User: My target is a putative zinc-dependent hydrolase of the beta-lactamase fold family.

Target sequence: MKLTKYTHACIRLEKDGRVLVLDPGNFSESAEALGGAEAVLVTHEHPDHLDLPVVVEALQADGQLEIHAPAGVAAQLKEKAGGAASRIHTVDPGSSFEAAGFSVRSFGGQHALIHPQIPVVANIGYLIDENVYHPGDSFVVPDGISVKTLLVPLHAPWSKSAEVVDFVIGVRAPRAFQIHDGLLNENGLKIVEGHVQRIGAKYGTQYTHLAARESVEL

Starting minibinder: MIDYYEKYRSRNKASRLIYEIQKAGADSEEAKRRIREQAEEIYAALIETGNFHLARIFARRVEILLN

Predicted complex (target, then binder):
């Protein structure tokens, strides 16, 4: 399969002419990423993972596009979808399903903690074709599963670098790329990626930076 | 070797408990007591796995939700 990285948390997967998009958010080139998409997976409700106007427009413009999301997100989308509501599906954690010819398993259920006065929202992590794991805004490790390609939430207001590095070690995938890098400048990237790359390598993980619109064959 | 799996299990349990309290509420003193017992176990696990800052965030959030 071919993985294309977009800005922040948006990922496009292509296999056998079929297209799956994860987290087309408002920091991302989401209208471009959605080109020819058959399915969308949304990890959680935050705008940097779900550009609601862009996704609703795509859903209304393409009668074949289907969306999978946590219950609350699915409800929000259905409220705006009109006749397209039947193509919006709720995902529970611990489920298995197919989307755009990819096998999908769901994990997690909750966003990482931010602050005592900020409520925790739902978050679903997705494992695609027993290979690519997109955790959303969470450090949930898929239990009992060997992850081949980890998408690392590199930096966020809800994380410390120690938690990011621990997550990479805990998953212990042979390959990792960054997501959630949209708030970092060049200096922040160098520092945070330096820790992930050096320490991840000690535990058998090869961390590589992907530029926006860069693709890799998996 | 550090058990990084247990580090993440304790973090996930913390956010899950908070989410469950937010969703279901805690209307009785018995419900609050059960939640406090779970929170104490989760807090201890967070401390044992070196999640000191997160343990404090978690404990404060539970206190807010139960008051």
């Amino acid at each position: 399969m071919k993985l294309t990285k977009y800005t922040h948390a948006c990922i496009r997967l292509e296999k056998d002419g079929r297209v799956l998009v994860l987290d087309p958010g408002n920091f991302s080139e989401s209208a471009e990423a959605l080109g020819g998409a058959e399915a969308v997976l949304v990890t959680h409700e935050h705008p940097d993972h779900l550009d609601l106007p862009v996704v609703v427009e795509a859903l209304q413009a393409d009668g074949q596009l289907e969306i999978h999301a946590p219950a609350g997100v699915a409800a929000q989308l259905k409220e705006k979808a009109g006749g397209a509501a039947s193509r919006i599906h709720t995902v529970d954690p611990g489920s298995s399903f197919e989307a755009a010819g990819f096998s999908v398993r769901s994990f997690g259920g909750q966003h990482a903690l931010i602050h005592p006065q900020i409520p925790v929202v739902a978050n679903i992590g997705y494992l695609i074709d027993e290979n690519v794991y997109h955790p959303g805004d969470s450090f949930v490790v898929p239990d009992g599963i060997s992850v081949k390609t980890l998408l690392v939430p590199l930096h966020a207001p809800w994380s410390k670098s120690a938690e990011v590095v621990d997550f990479v070690i805990g998953v212990r995938a042979p390959r990792a790329f960054q997501i959630h890098d949209g708030l970092l400048n060049e200096n922040g990237l160098k520092i945070v990626e330096g820790h992930v790359q050096r320490i991840g390598a000690k535990y058998g993980t090869q961390y590589t930076h992907l530029a926006a619109r860069e693709s890799v064959e998996l | 070797m550090i058990d990084y799996y247990e580090k993440y299990r304790s973090r996930n349990k913390a956010s899950r408990l908070i989410y469950e309290i937010q969703k279901a509420g805690a209307d009785s003193e018995e419900a609050k007591r059960r939640i406090r017992e779970q929170a104490e176990e989760i807090y201890a696990a967070l401390i044992e796995t070196g999640n000191f800052h997160l343990a404090r965030i978690f404990a404060r959030r539970v206190e807010i939700l139960l008051n």

Where does the binder sit?

Reply: Its first helix runs along the target's loops around Leu113, Val120 and Val141 and meets the helix carrying Glu163 and Asp166. Its third helix covers target Leu113 to Pro116. Throughout, residues numbered above 100 are the target's and the rest are the binder's. Every structure and binding effect here is a computational prediction, not a measurement. Each design builds on the best so far, the parent.

User: How would you classify glutamine in place of Tyr8: affinity-enhancing, affinity-reducing or neutral?

Reply: Neutral, as predicted, so the parent stays. Tyr8 rests against target Val141 and Gly170. Glutamine keeps Val141 and reaches Phe167, while binder Tyr5 also picks up Val141, suggesting that the ring at position 8 is dispensable.

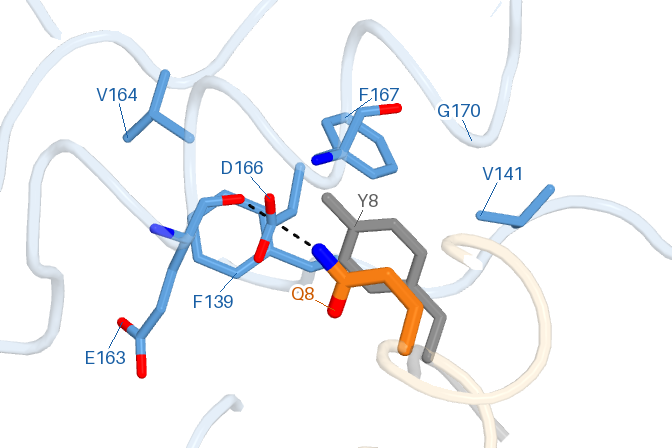
Glutamine (orange) in place of Tyr8 (gray), with target residues in blue, including Val141, Phe167 and Gly170. In every panel, a dashed line is a polar contact in that particular model; some don't hold up in repeat predictions, and the text doesn't count them.

User: Is glutamate in place of Arg61 tolerated without loss of affinity?

Reply: No, predicted affinity falls, and the mutation is dropped. Arg61 lies against target Pro116 and hydrogen-bonds to its backbone. The variant cannot be placed reliably, but glutamate presumably loses that bond, having no donor to offer a carbonyl.

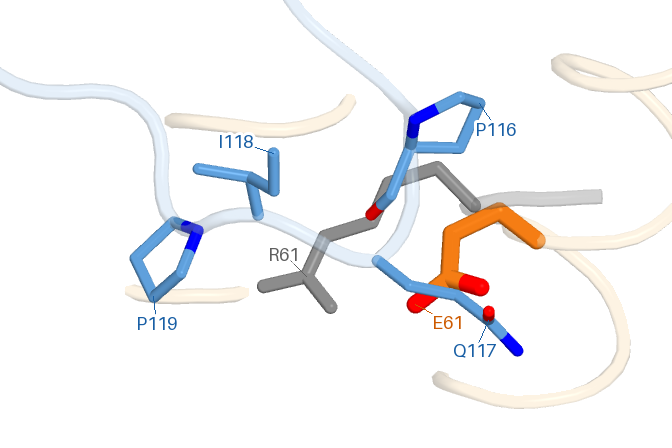
Glutamate in place of Arg61, near target Pro116 through Pro119.

User: Up, down or flat: binding with leucine in place of Ser15 and alanine in place of Ile18?

Reply: Flat in the prediction, and neither is kept. Leu15 adds target Ala112 to serine's contact with Leu113. Ala18 only grazes Leu113, where isoleucine covers both it and Val120. Binder Tyr5, Arg11 and Arg16 also lose contacts. Added bulk at one position may offset these losses.

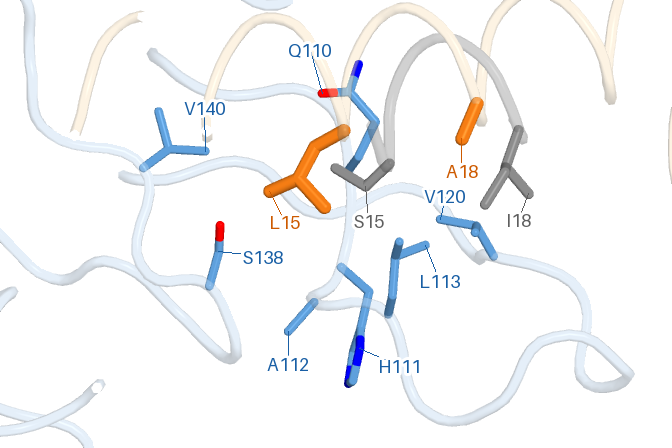
Leucine in place of Ser15 and alanine in place of Ile18, near target Ala112, Leu113 and Val120.

User: Would I regret ordering lysine in place of Tyr8?

Reply: Probably; predicted binding gets worse, so Tyr8 stays. No dependable arrangement emerges. Since uncharged glutamine is tolerated, the likely trouble is a charge beside the target's nonpolar Val141.

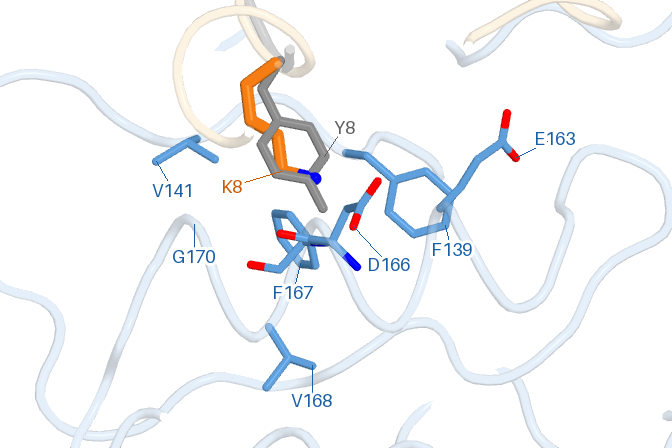
Lysine in place of Tyr8, near target Phe139, Val141 and Phe167.

User: Would isoleucine in place of Tyr8, with tyrosine in place of Arg61, help or hurt?

Reply: Neither, really, by prediction, so the parent stands. Ile8 keeps target Val141 and exchanges Gly170 for Asp166. Tyr61 gives up arginine's hydrogen bond but spreads over Leu113, His115 and Pro116. Binder Asn12 and Ser15 gain hydrogen bonds while Ile18, Leu54 and Ile57 lose nonpolar contacts, possibly an even trade.

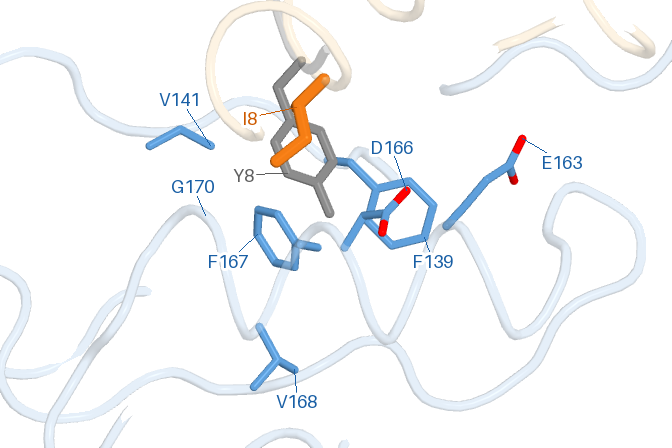
Isoleucine in place of Tyr8, near target Val141 and Asp166.

User: How would you classify arginine in place of Tyr5 plus glutamate in place of Asn12?

Reply: Affinity-enhancing, as computed, and this becomes the parent. Tyr5 touches and hydrogen-bonds to target Asp143, which Arg5 merely brushes. Glu12 sits on Val140 as asparagine does. Binder Tyr4 and Ser15 gain contacts, and Arg11 loses its salt bridge to Asp166. These changes don't clearly explain the gain, and neither mutation can be credited alone.

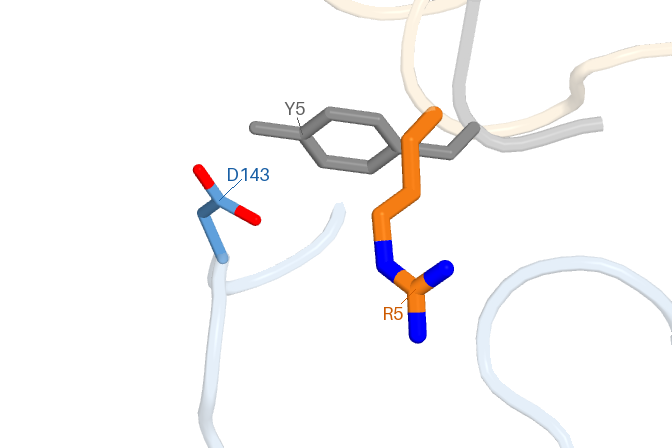
Arginine in place of Tyr5, near target Asp143.

User: Is tyrosine in place of Ile18 tolerated?

Reply: No, predicted affinity drops sharply, so Ile18 remains. Isoleucine fits against target Leu113 and Val120, whereas the variant finds no convincing placement. The ring is probably too large, which fits the tolerance of alanine in the earlier pair.

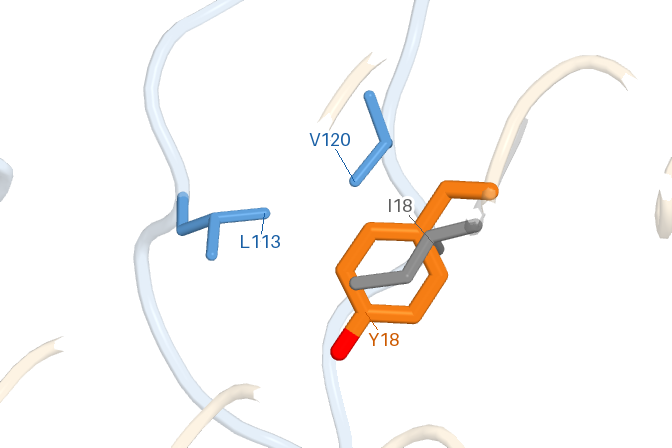
Tyrosine in place of Ile18, overlaid on the parent's pose near target Leu113 and Val120.

User: Is binding up, down or flat with glutamine in place of Arg60?

Reply: Up, in the model, and Gln60 is carried forward. Both side chains lean on target Pro116, and binder Leu54 eases away from Leu113, so the contacts offer no clear reason.

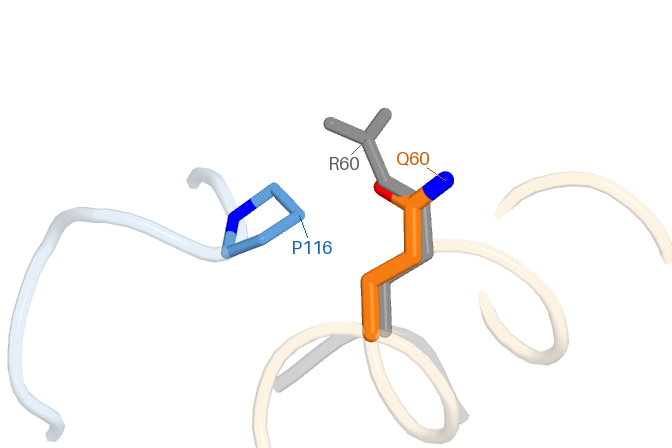
Glutamine in place of Arg60, near target Pro116.

User: Is leucine in place of Arg5 something I'd regret ordering?

Reply: Not really; expected binding is about the same, and Arg5 stays. In this parent, arginine forms a salt bridge with target Asp143 and a hydrogen bond to the Pro142 backbone. Leucine instead meets Val141, and binder Leu54 regains Leu113. Nonpolar contact may compensate for the polar links.

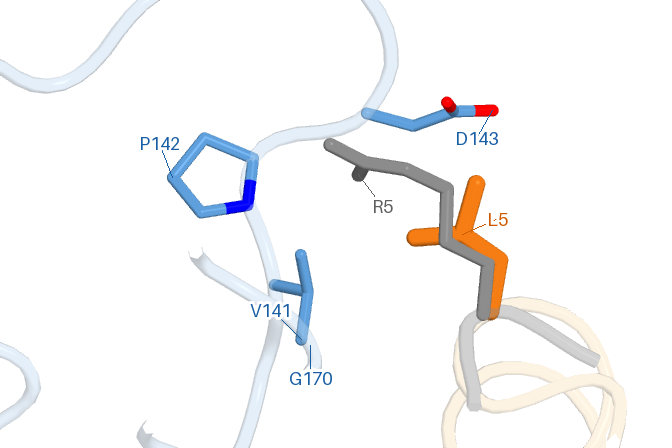
Leucine in place of Arg5, near target Val141, Pro142 and Asp143.

User: Would aspartate in place of Gln22, with tyrosine in place of Arg61, help or hurt?

Reply: Hurt, badly, by prediction, and neither is kept. Gln22 lies against target Pro119 and Val120 and hydrogen-bonds to the Val120 backbone, while Arg61 holds Pro116. The variant's position is uncertain. Tyr61 is tolerated alongside Ile8, so suspicion falls on aspartate, which is shorter than glutamine and lacks its donor, though it isn't tested alone.

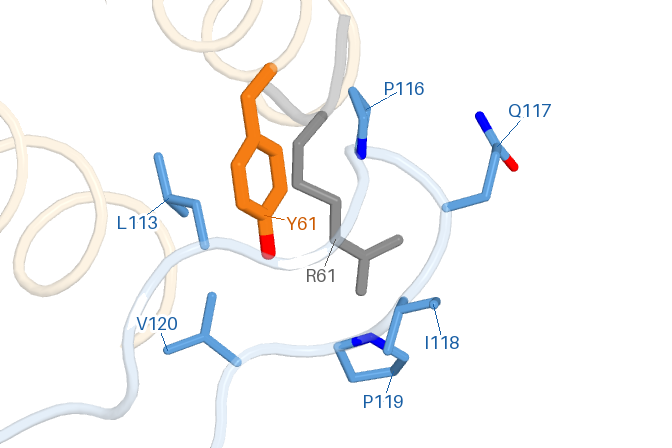
Tyrosine in place of Arg61, near target Leu113, Pro116 and Val120.

User: Is valine in place of Leu54 enhancing, reducing or neutral?

Reply: Predicted to enhance affinity, so Val54 joins the parent. Both residues only skim target Leu113 and Glu163, and binder Arg16 loses its contact with Gln110. The contacts leave this gain unexplained.

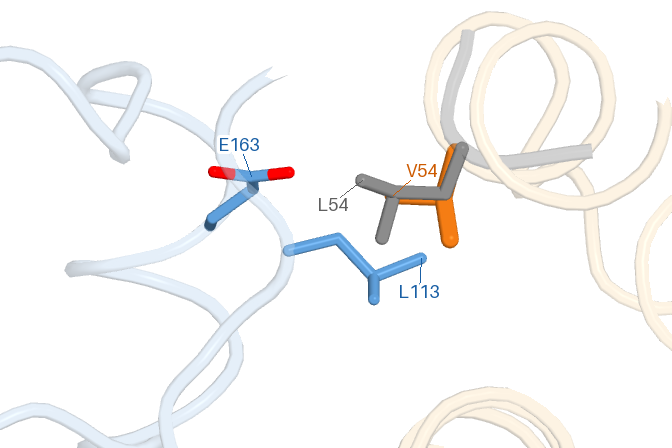
Valine in place of Leu54, near target Leu113 and Glu163.

User: Are glutamate in place of Tyr8 and tryptophan in place of Ile57 tolerated together?

Reply: No, modelled affinity falls steeply, and both are dropped. In the parent, Tyr8 touches target Val141 and Ile57 spans Leu113, His115 and Pro116. With no trustworthy structure for the variant, charge at position 8, bulk at 57 or both could be responsible.

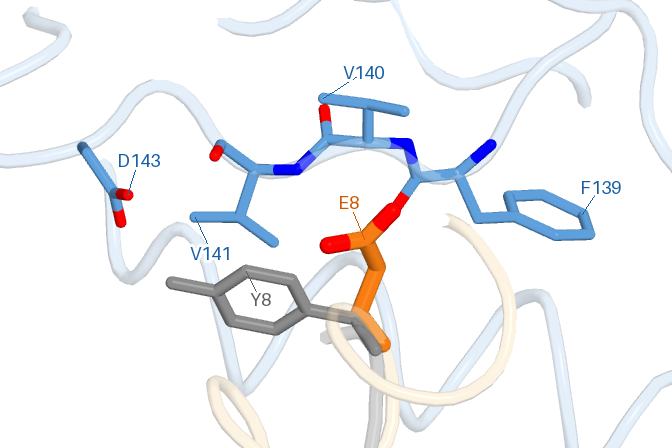
Glutamate in place of Tyr8, near target Phe139, Val141 and Asp143.

User: Up, down or flat with tyrosine in place of both Ser15 and Ile57?

Reply: Down, as computed, so the parent is unchanged. Position 15 exchanges target Gln110 for Ala112 and Leu113, and binder Tyr8 gains a hydrogen bond to the Phe167 backbone. Tyr57, however, keeps Pro116 while losing Leu113 and His115. A ring may fit that loop less well than isoleucine, though the two mutations aren't separated.

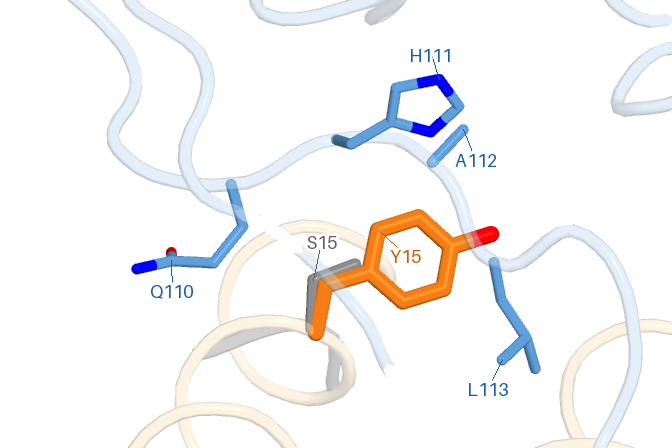
Tyrosine in place of Ser15, near target Gln110 through Leu113.

User: Would I regret ordering arginine in place of His53 with tyrosine in place of Arg61?

Reply: No, predicted binding improves greatly, and both are carried forward. Arg53 keeps histidine's contact with target Lys160, adding a salt bridge to Glu163 and a hydrogen bond to the Trp158 backbone. Where Arg61 reaches only Pro116, Tyr61 nestles against Leu113, His115, Pro116 and Val120 and hydrogen-bonds to the backbones of Ile114, His115 and Ile118.

Binder Ile57 gives up His115 and Pro116, while Tyr4, Ser15 and Arg16 gain contacts. The pair plausibly anchors the third helix at two points. Earlier Tyr61 designs bring no gain, so tyrosine cannot take the credit alone.

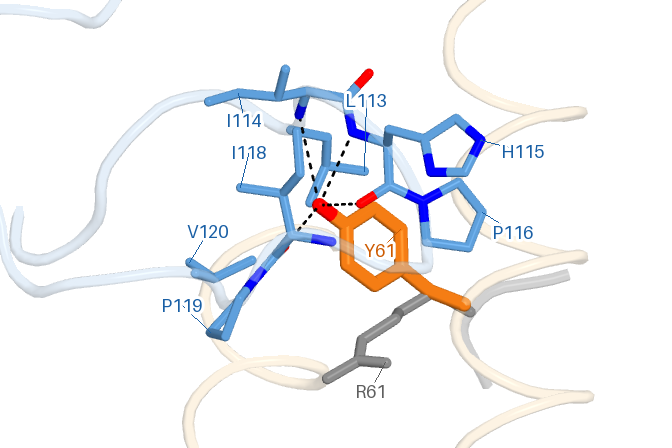
Tyrosine in place of Arg61, near target Leu113 through Pro116, Ile118 and Val120.

User: Would arginine in place of Glu12 and histidine in place of Tyr19 help or hurt?

Reply: They are predicted to hurt severely, so the parent stays. Glu12 rests on target Val140, and Tyr19 covers Gln110, Val120, Val121 and Ala122. The variant has no well-defined binding mode. The smaller ring may cover too little, or the charge reversal may be at fault.

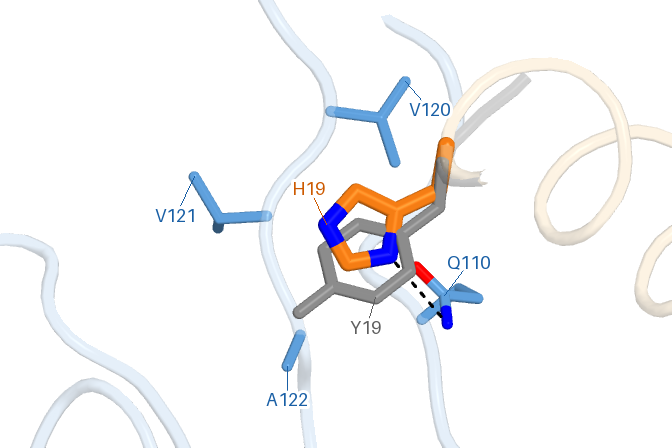
Histidine in place of Tyr19, near target Gln110 and Val120 through Ala122.

User: How would you classify glutamate in place of Gln22 with alanine in place of Gln60?

Reply: Strongly affinity-reducing in the prediction, and neither is kept. The variant's placement is unreliable. Glutamate matches Gln22 in length but cannot donate a hydrogen bond to the target's Val120 backbone, echoing the aspartate design. Alanine may also forfeit Gln60's contact with Pro116.

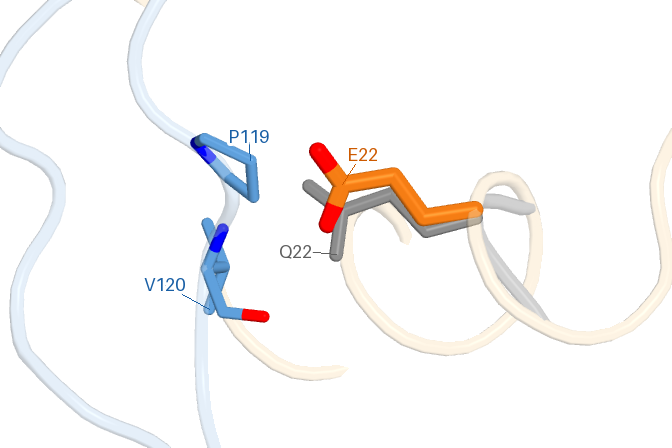
Glutamate in place of Gln22, overlaid on the parent's pose near target Pro119 and Val120.

User: Which design comes out best overall?

Reply: The one carrying Arg5, Glu12, Arg53, Val54, Gln60 and Tyr61. Its predicted binding is far better than the start's, and its interface is modelled with confidence.

Final sequence: MIDYREKYRSREKASRLIYEIQKAGADSEEAKRRIREQAEEIYAALIETGNFRVARIFAQYVEILLN

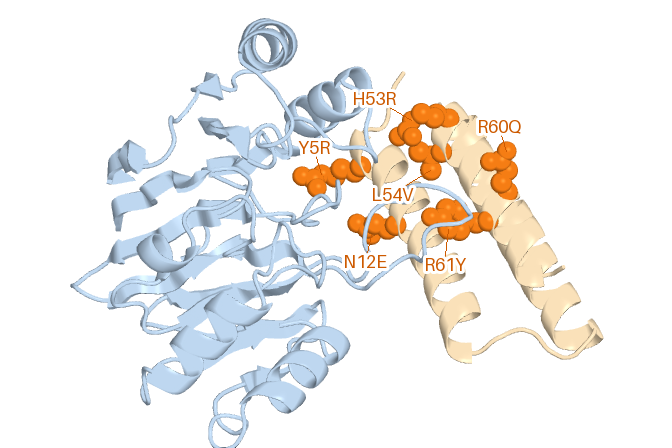
The final complex, with the target pale blue, the binder pale orange and side chains that differ from the start as orange spheres.

User: What does this target want from a binder?

Reply: The predictions favor covering the target loop from Gln110 to Ala122 with snug nonpolar contacts and hydrogen bonds to its backbone. On the binder's first helix, that means a moderately sized aliphatic residue at 18, tyrosine at 19 and a neutral amide at 22. On the third, they favor Tyr61 together with Arg53, which reaches target Glu163, alongside Val54, Ile57 and Gln60.

Binder Lys7, Arg9 and Arg11 complement the target's acidic Asp166, Asp143 and Glu163. Arg5 and Glu12 are favored as a pair, though leucine also serves at 5, and position 8 accepts several uncharged side chains.

The predictions argue against charge at 8, a large ring at 18 and glutamate at 61. On the weaker evidence of paired mutations, they also disfavor acids at 22, aromatics at 57, and Arg12 combined with His19.